# Designing a minibinder for a PqqD family protein

The site on this PqqD family protein, from a candidate division KSB1 bacterium, mixes greasy and charged chemistry. Its strands and helices present leucines and tyrosines among acidic and basic side chains, so a binder has to cover nonpolar surface without stranding the polar groups beside it. The structures and outcomes described here are predictions from a structural model, plausible but untested.

Target sequence: MMITLHSKLQPSPQAIYTRLSEDEGVLLHLDTKRYYTLNETGSVIWNHLDKGLSLAEVAGKLQLEYEVEIQQAQNSVLRLAQELNQEKLVELCGE

Starting binder: MKKKRKISDDDDSESIFGMTKVELDTKEDVEEAYEKFSKKFEDLMEALDKVDDDSPSSRRRKRRLRRALRRFYERLKAALYRILRKI

Modelled complex:
């Protein structure tokens, strides 16, 4: 499974997302019976992914919104995307 | 353009997000999750009630936010119930 900065991800039909506050979001996976808490930055990344932005576009948004270098934003977005995919919370678009 | 936010440096410099995983293996796990999120929902509704609403536009915004929050919370409860039935 190869995820790149050009990839676009979509939420799994089995994943339910709920924003609890400005600082916290929750993902619940109906099949694996796990939930995940996301901090503010993680929730912002999730929201951008849910809008259909590519990982590169998400990283660009983070650079505009946070004091972060583009390389760090890109690496973080890739890492979160890989973790979400491992947990079956997202799917690659066009698969 | 809003003022940029700083990144918390709780992890190494390679990651700017936090994600934690919780297993829902037992009925008690689901009940605990339900109580946690119910309390969070109540706290958020109470906080929203304290937001200034002395204008028609602010009152409309509060109503929209309250409805949205309740809708999100109902989705979460329904999802927890579906998991509970599988256990």

The 87-residue binder meets the target with a long N-terminal loop, a strand that pairs with a target strand, and two helices. Each mutant is made from the running best and compared with it, beginning with the starting design.

1. K6R and L24I change the binder's loops. K6 rests against target E67, while L24 makes a backbone hydrogen bond with target K33 and touches K33 and Y35. The mutant comes out far behind in the prediction. I24 keeps those contacts and R6 only grazes E67, but the binder's salt bridges to target E24 and D31 disappear, as does a contact with target L28. The helices may have shifted, though neither change can be singled out.

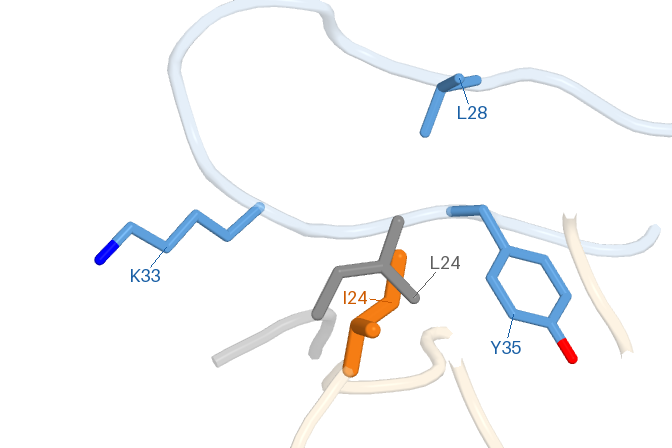
L24I beside target L28, K33 and Y35, with the old side chain in gray, the new one in orange and target residues in blue. Throughout, dashed lines are the polar contacts of just the one model drawn; the description keeps to bonds found in a majority of the models.

2. F17Y adds a hydroxyl to a binder loop ring that sits among target T41, S76, R79, L80 and E83. Predicted affinity increases, and this mutant becomes the running best. Y17 keeps most of that packing, reaches target I45, and hydrogen bonds to target E83 and the backbone of target L80. Tyrosine probably suits the pocket because its ring covers nonpolar surface while its tip finds polar partners.

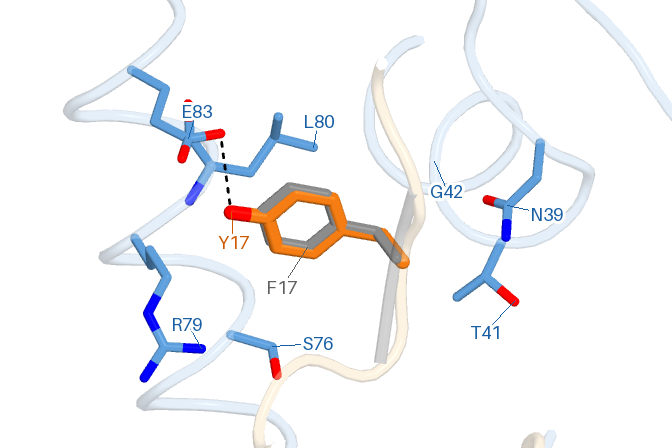
F17Y among target T41, S76, R79, L80 and E83.

3. K6F replaces a binder lysine that now only brushes target Y66 and E67. The mutant is predicted to bind much more weakly. F6 lies against target T41, Y66, V68, Q72 and S76, while binder K4 loses its hold on target Q63, L64 and E65, and binder K3 moves in. The ring seems to rearrange the loop, and the added contacts evidently do not pay for that.

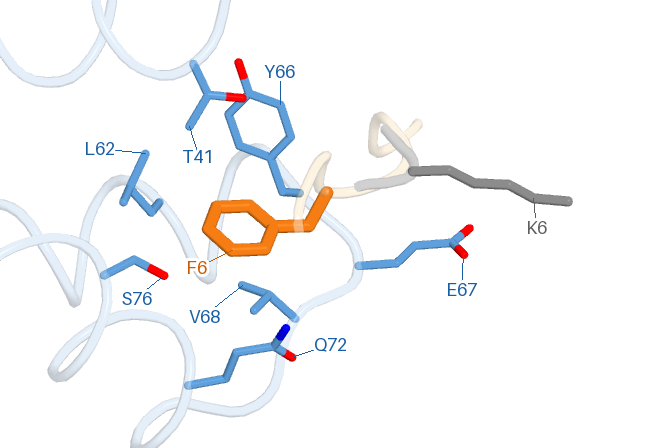
K6F near target T41, Y66, V68, Q72 and S76, with the old binder laid onto the new pose.

4. Y17R and V22T alter the binder's pocket tyrosine, which bonds to target L80 and E83, and a strand valine that pairs with and touches target Y35. Predicted affinity decreases sharply, and the model cannot place the binder reliably. Trading the ring for a positive charge near target R79 is a plausible cause, but this pair does not isolate it.

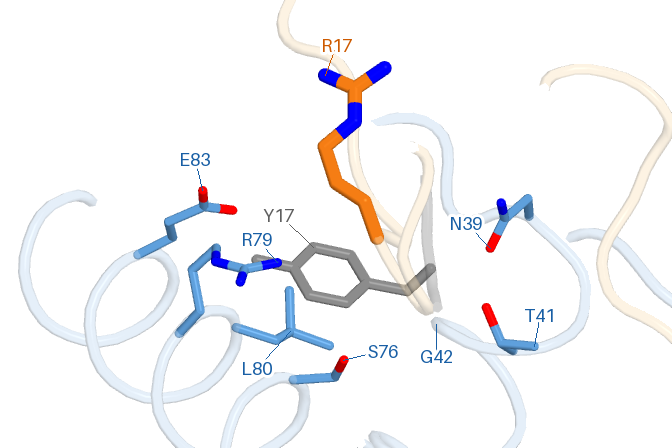
Y17R with target T41, S76, R79, L80 and E83.

5. L80V and I83V shorten side chains on the binder's second helix. Both touch target L28, and I83 also meets target L30 and K33. Together they are predicted to diminish binding greatly. V80 has no lasting contact with the target, and V83 only skims L30 and K33. The valines are probably too short to cover this leucine patch.

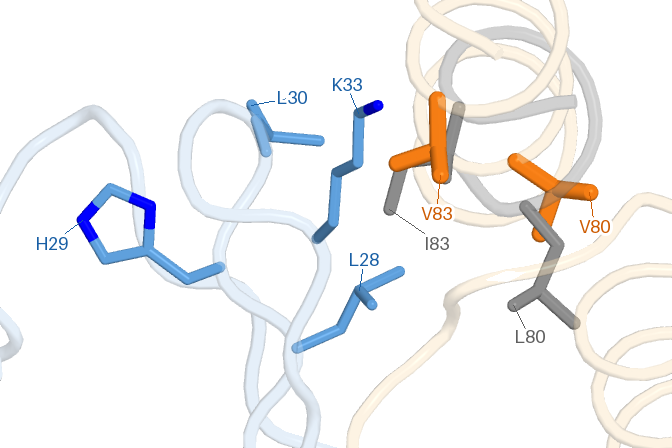
I83V and L80V facing target L28, L30 and K33.

6. E23P and F37Y change a binder strand glutamate that forms a salt bridge with target R34, and a first-helix ring lying on target L20, V26 and Y35. The prediction puts the mutant far behind, with no dependable binding mode. Proline removes the charge and may distort the strand, while the new hydroxyl could be buried without a partner. Either might be responsible.

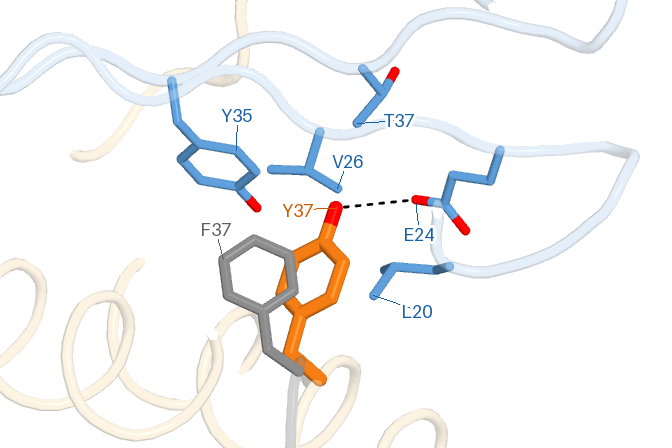
F37Y near target L20, V26 and Y35.

7. K21R swaps a binder strand lysine that touches target Y36, forms a salt bridge with target E87 and sits close to the like-charged target R34. Predicted affinity is essentially unchanged, so the running best stays. Arginine reproduces all of these contacts, which suggests that either long, positive side chain serves.

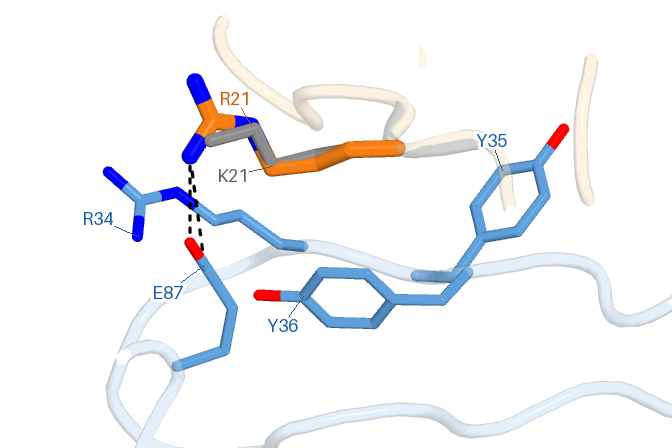
K21R among target R34, Y36 and E87.

8. E14R reverses a binder loop charge in light contact with target Q72, S76 and R79, and L80P replaces the binder leucine over target L28. The mutant is predicted to bind far more weakly and has no well-defined pose. Arginine could be repelled by target R79 and proline is likely to disrupt the helix, but their effects cannot be separated.

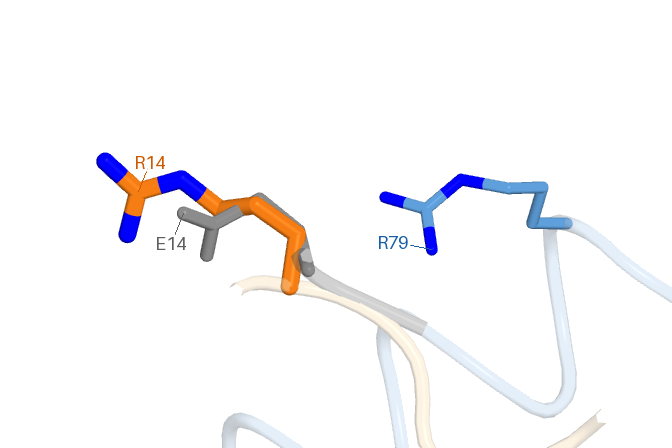
E14R beside target R79.

9. I16G removes a binder loop side chain that nestles against target T41, Q72 and S76, where its backbone also hydrogen bonds to T41 and S76. This is predicted to diminish binding substantially. G16 has only a backbone bond to target N39, and binder S15, Y17 and T20 each lose a hydrogen bond to the target. Without a side chain here, the whole segment probably sits less securely.

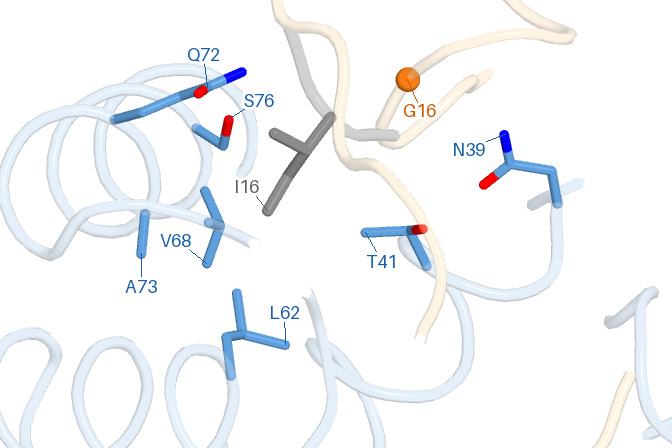
I16G near target N39, T41, Q72 and S76.

10. R5N and L80Y act on distant parts of the binder. R5 forms a salt bridge with target E40, touches Y66 and makes backbone bonds with E65 and E67, while L80 covers target L28. Predicted affinity decreases steeply, and no trustworthy complex emerges. Asparagine cannot supply the salt bridge and tyrosine may crowd the helix contact, so both are suspects.

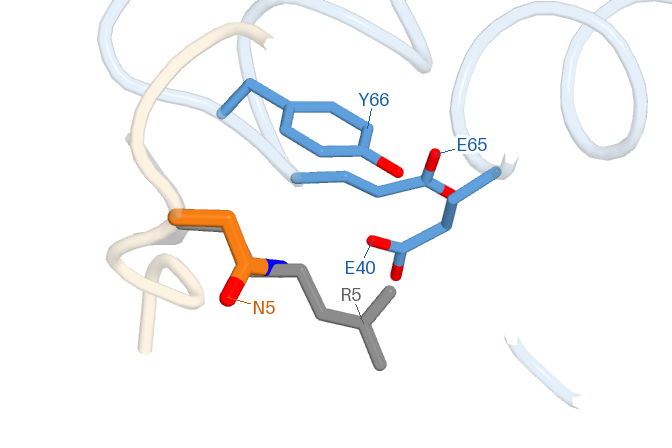
R5N with target E40, E65 and Y66.

11. I7V trims a binder loop residue resting on target Y66, and M19L replaces a strand methionine that spans target Y36, L38, L80 and E83. The mutant comes out behind in the prediction. V7 still meets Y66, but L19 no longer reaches Y36. Binder R82 gains a salt bridge to target D31, while contacts with target T37, S21 and L28 are lost. Methionine's longer, flexible chain may fit better, though I7V could contribute.

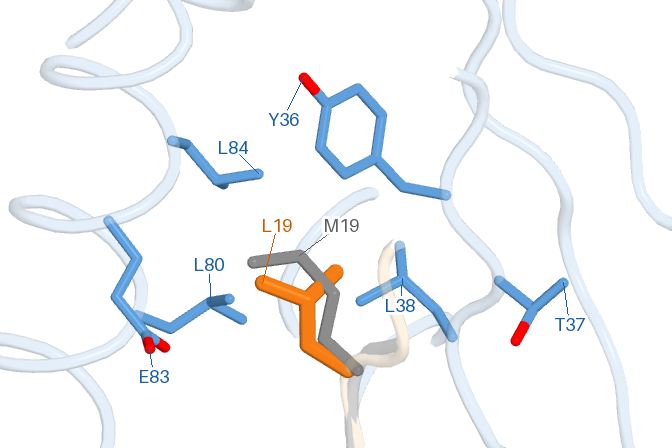
M19L among target Y36, L38, L80 and E83.

12. T20V and A79G change the binder's strand and second helix. T20 hydrogen bonds to target T37 through both backbone and side chain, and A79 touches target L28. The pair is predicted to boost binding and is carried into the running best. V20 keeps only the backbone pairing, and G79 lightly contacts target I16, L28 and L30. The contacts do not explain the gain. Valine may favor the strand, or glycine may let the helix settle closer.

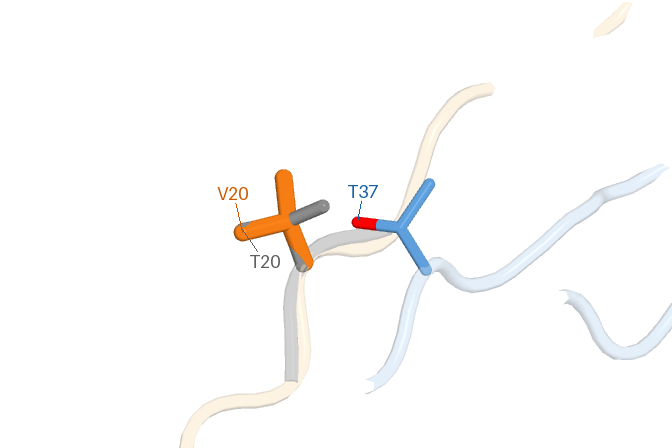
T20V beside target T37.

13. I16H and G79V put an imidazole in place of the binder isoleucine against target T41, Q72 and S76, and a branched side chain where the binder glycine skirts target I16, L28 and L30. The mutant falls far behind in the prediction, and its placement is uncertain. Histidine may fit the loop site poorly, or valine may push the helix away.

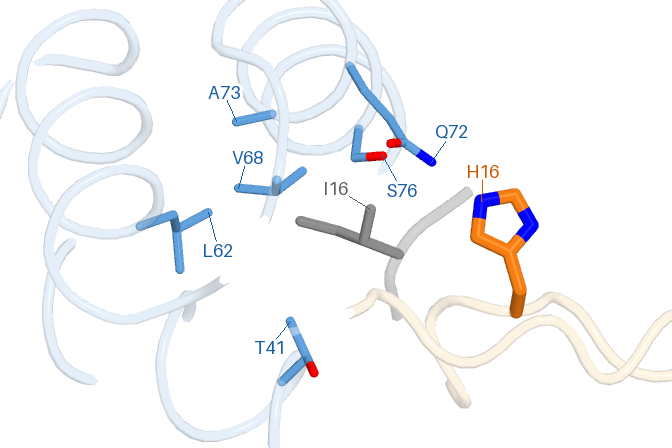
I16H near target T41, Q72 and S76, with the mutant laid onto the earlier design's pose.

14. I16E makes that same binder isoleucine acidic, and K86R replaces a binder lysine that forms a salt bridge with target D31 and touches target K33. The mutant is about level in the prediction and is not kept. E16 hydrogen bonds to target S76 and N39 and forms a salt bridge with target R79, while R86 bonds to the backbone of target L30 and D31. Binder Y17 loses part of its packing. New polar contacts may offset the lost nonpolar ones, so position 16 need not be greasy.

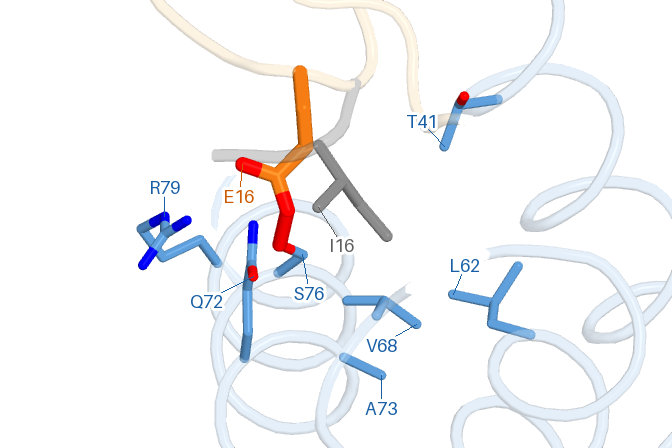
I16E near target T41, Q72, S76 and R79.

15. K6P and V22T change the binder lysine at the fringe of target Y66 and E67, and the binder valine paired with target Y35. Predicted affinity holds roughly steady, leaving the running best in place. P6 rests on Y66, binder K3 takes over K4's contacts with target Q63, L64 and E65, and T22 keeps the valine's contacts. Threonine's similar shape appears tolerated, which points to Y17R as the likelier problem in mutant 4.

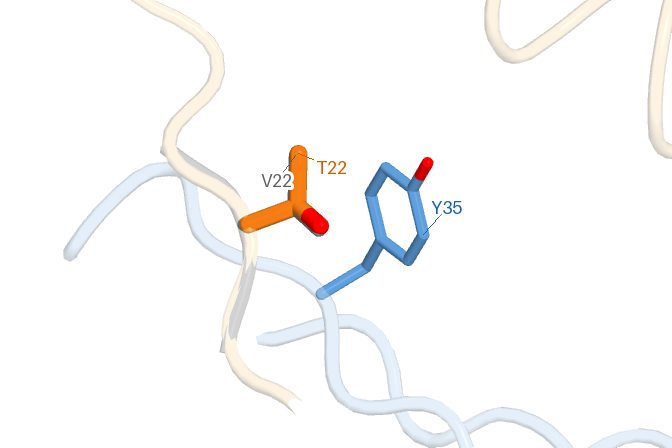
V22T against target Y35.

16. I7T and L80V shrink the binder isoleucine on target Y66 and V68 and the binder leucine on target L28. The mutant is predicted to bind considerably more weakly. T7 retains both contacts, whereas V80 again fails to stay in touch with the target. The echo of mutant 5 suggests that position 80 needs leucine's reach, although L80V is not tested alone.

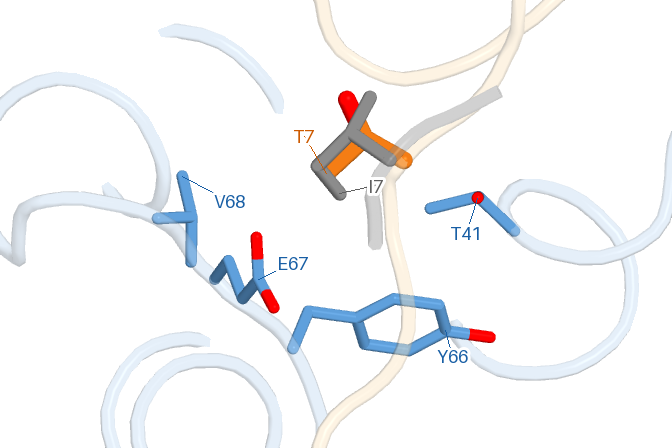
I7T beside target Y66, E67 and V68.

17. I83W enlarges the binder residue that meets target L28, L30 and K33. Predicted affinity decreases by a wide margin. W83 keeps these neighbors, adds target R34 and hydrogen bonds to the backbone of target H29 and L30. However, binder L44 and L76 lose touch with target S21 and T18, respectively. The bulky ring may lever the helices out of their seat.

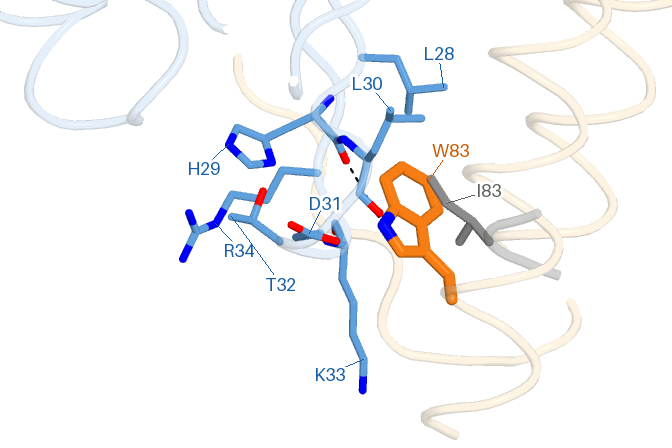
W83 in the I83W mutant, among target L28, H29, L30, K33 and R34.

18. K40L and R82L remove positive charges from the binder's helices. K40 lies along target L20 and forms a salt bridge with target E24, while R82 has only slight contact with target L30. The changes are predicted to diminish binding. L40 loses the salt bridge and hardly reaches L20, and L82 remains marginal. The loss at position 40 is the more visible explanation, since lysine offers both a nonpolar stem and a matching charge.

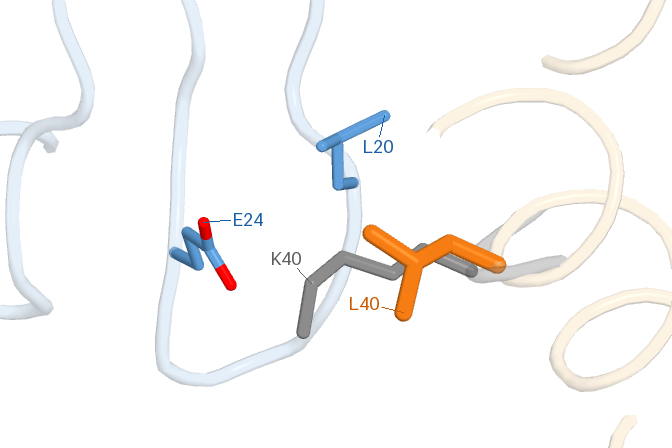
K40L near target L20 and E24.

19. L44F enlarges a first-helix binder residue touching target S21, and K86E reverses the binder charge that pairs with target D31 beside target K33. This mutant is predicted to bind more tightly and becomes the running best. F44 spreads across target R19, L20, S21 and E22, and E86 forms a salt bridge with K33. Binder L69 also reaches target R19, and binder Y73 meets target T18 and L20. Broader coverage and the new charge pairing may both help.

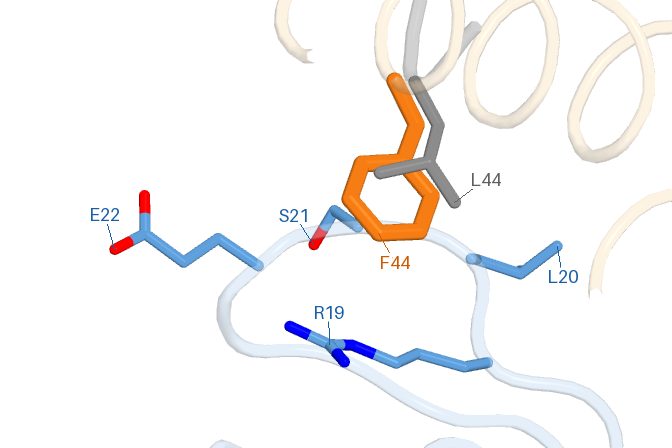
L44F against target R19, L20, S21 and E22.

The best design overall is mutant 19, which carries F17Y, T20V, L44F, A79G and K86E. It comes out far ahead of the starting design in the prediction, with a confidently modelled interface.

Final binder: MKKKRKISDDDDSESIYGMVKVELDTKEDVEEAYEKFSKKFEDFMEALDKVDDDSPSSRRRKRRLRRALRRFYERLKAGLYRILREI

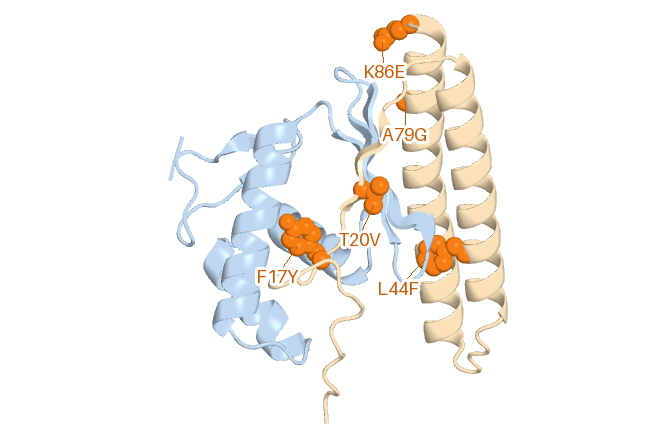
The final complex, with the target in pale blue, the binder in pale orange and side chains that differ from the start as orange spheres.

The predictions favor a binder whose strand pairs with the target backbone from K33 to N39, with a loop anchored on one side and helices on the other. The clearest preference is for tyrosine at binder position 17, packing between the target's helices and bonding to target E83 and L80. Position 16 needs a side chain that engages the target near S76, as isoleucine or glutamate does. Along the strand, the favored design has methionine at 19 and valine at 20, with lysine or arginine at 21 facing target E87 and valine or threonine at 22.

On the helices, the predictions favor medium-sized nonpolar residues, binder L80 and I83, over target L28, with a small residue at 79. Binder F37 and F44 cover the region around target L20. Charges match their neighbors: binder R5 with target E40, E23 with target R34, K40 with target E24 and E86 with target K33. Much of this evidence comes from paired changes and is less certain for any single position.

The changes to avoid are glycine at binder position 16, phenylalanine at 6 and tryptophan at 83, and probably also shortening L80 or placing proline in the paired strand or second helix. Extra local contacts are not predicted to help when they come at the expense of the fit elsewhere.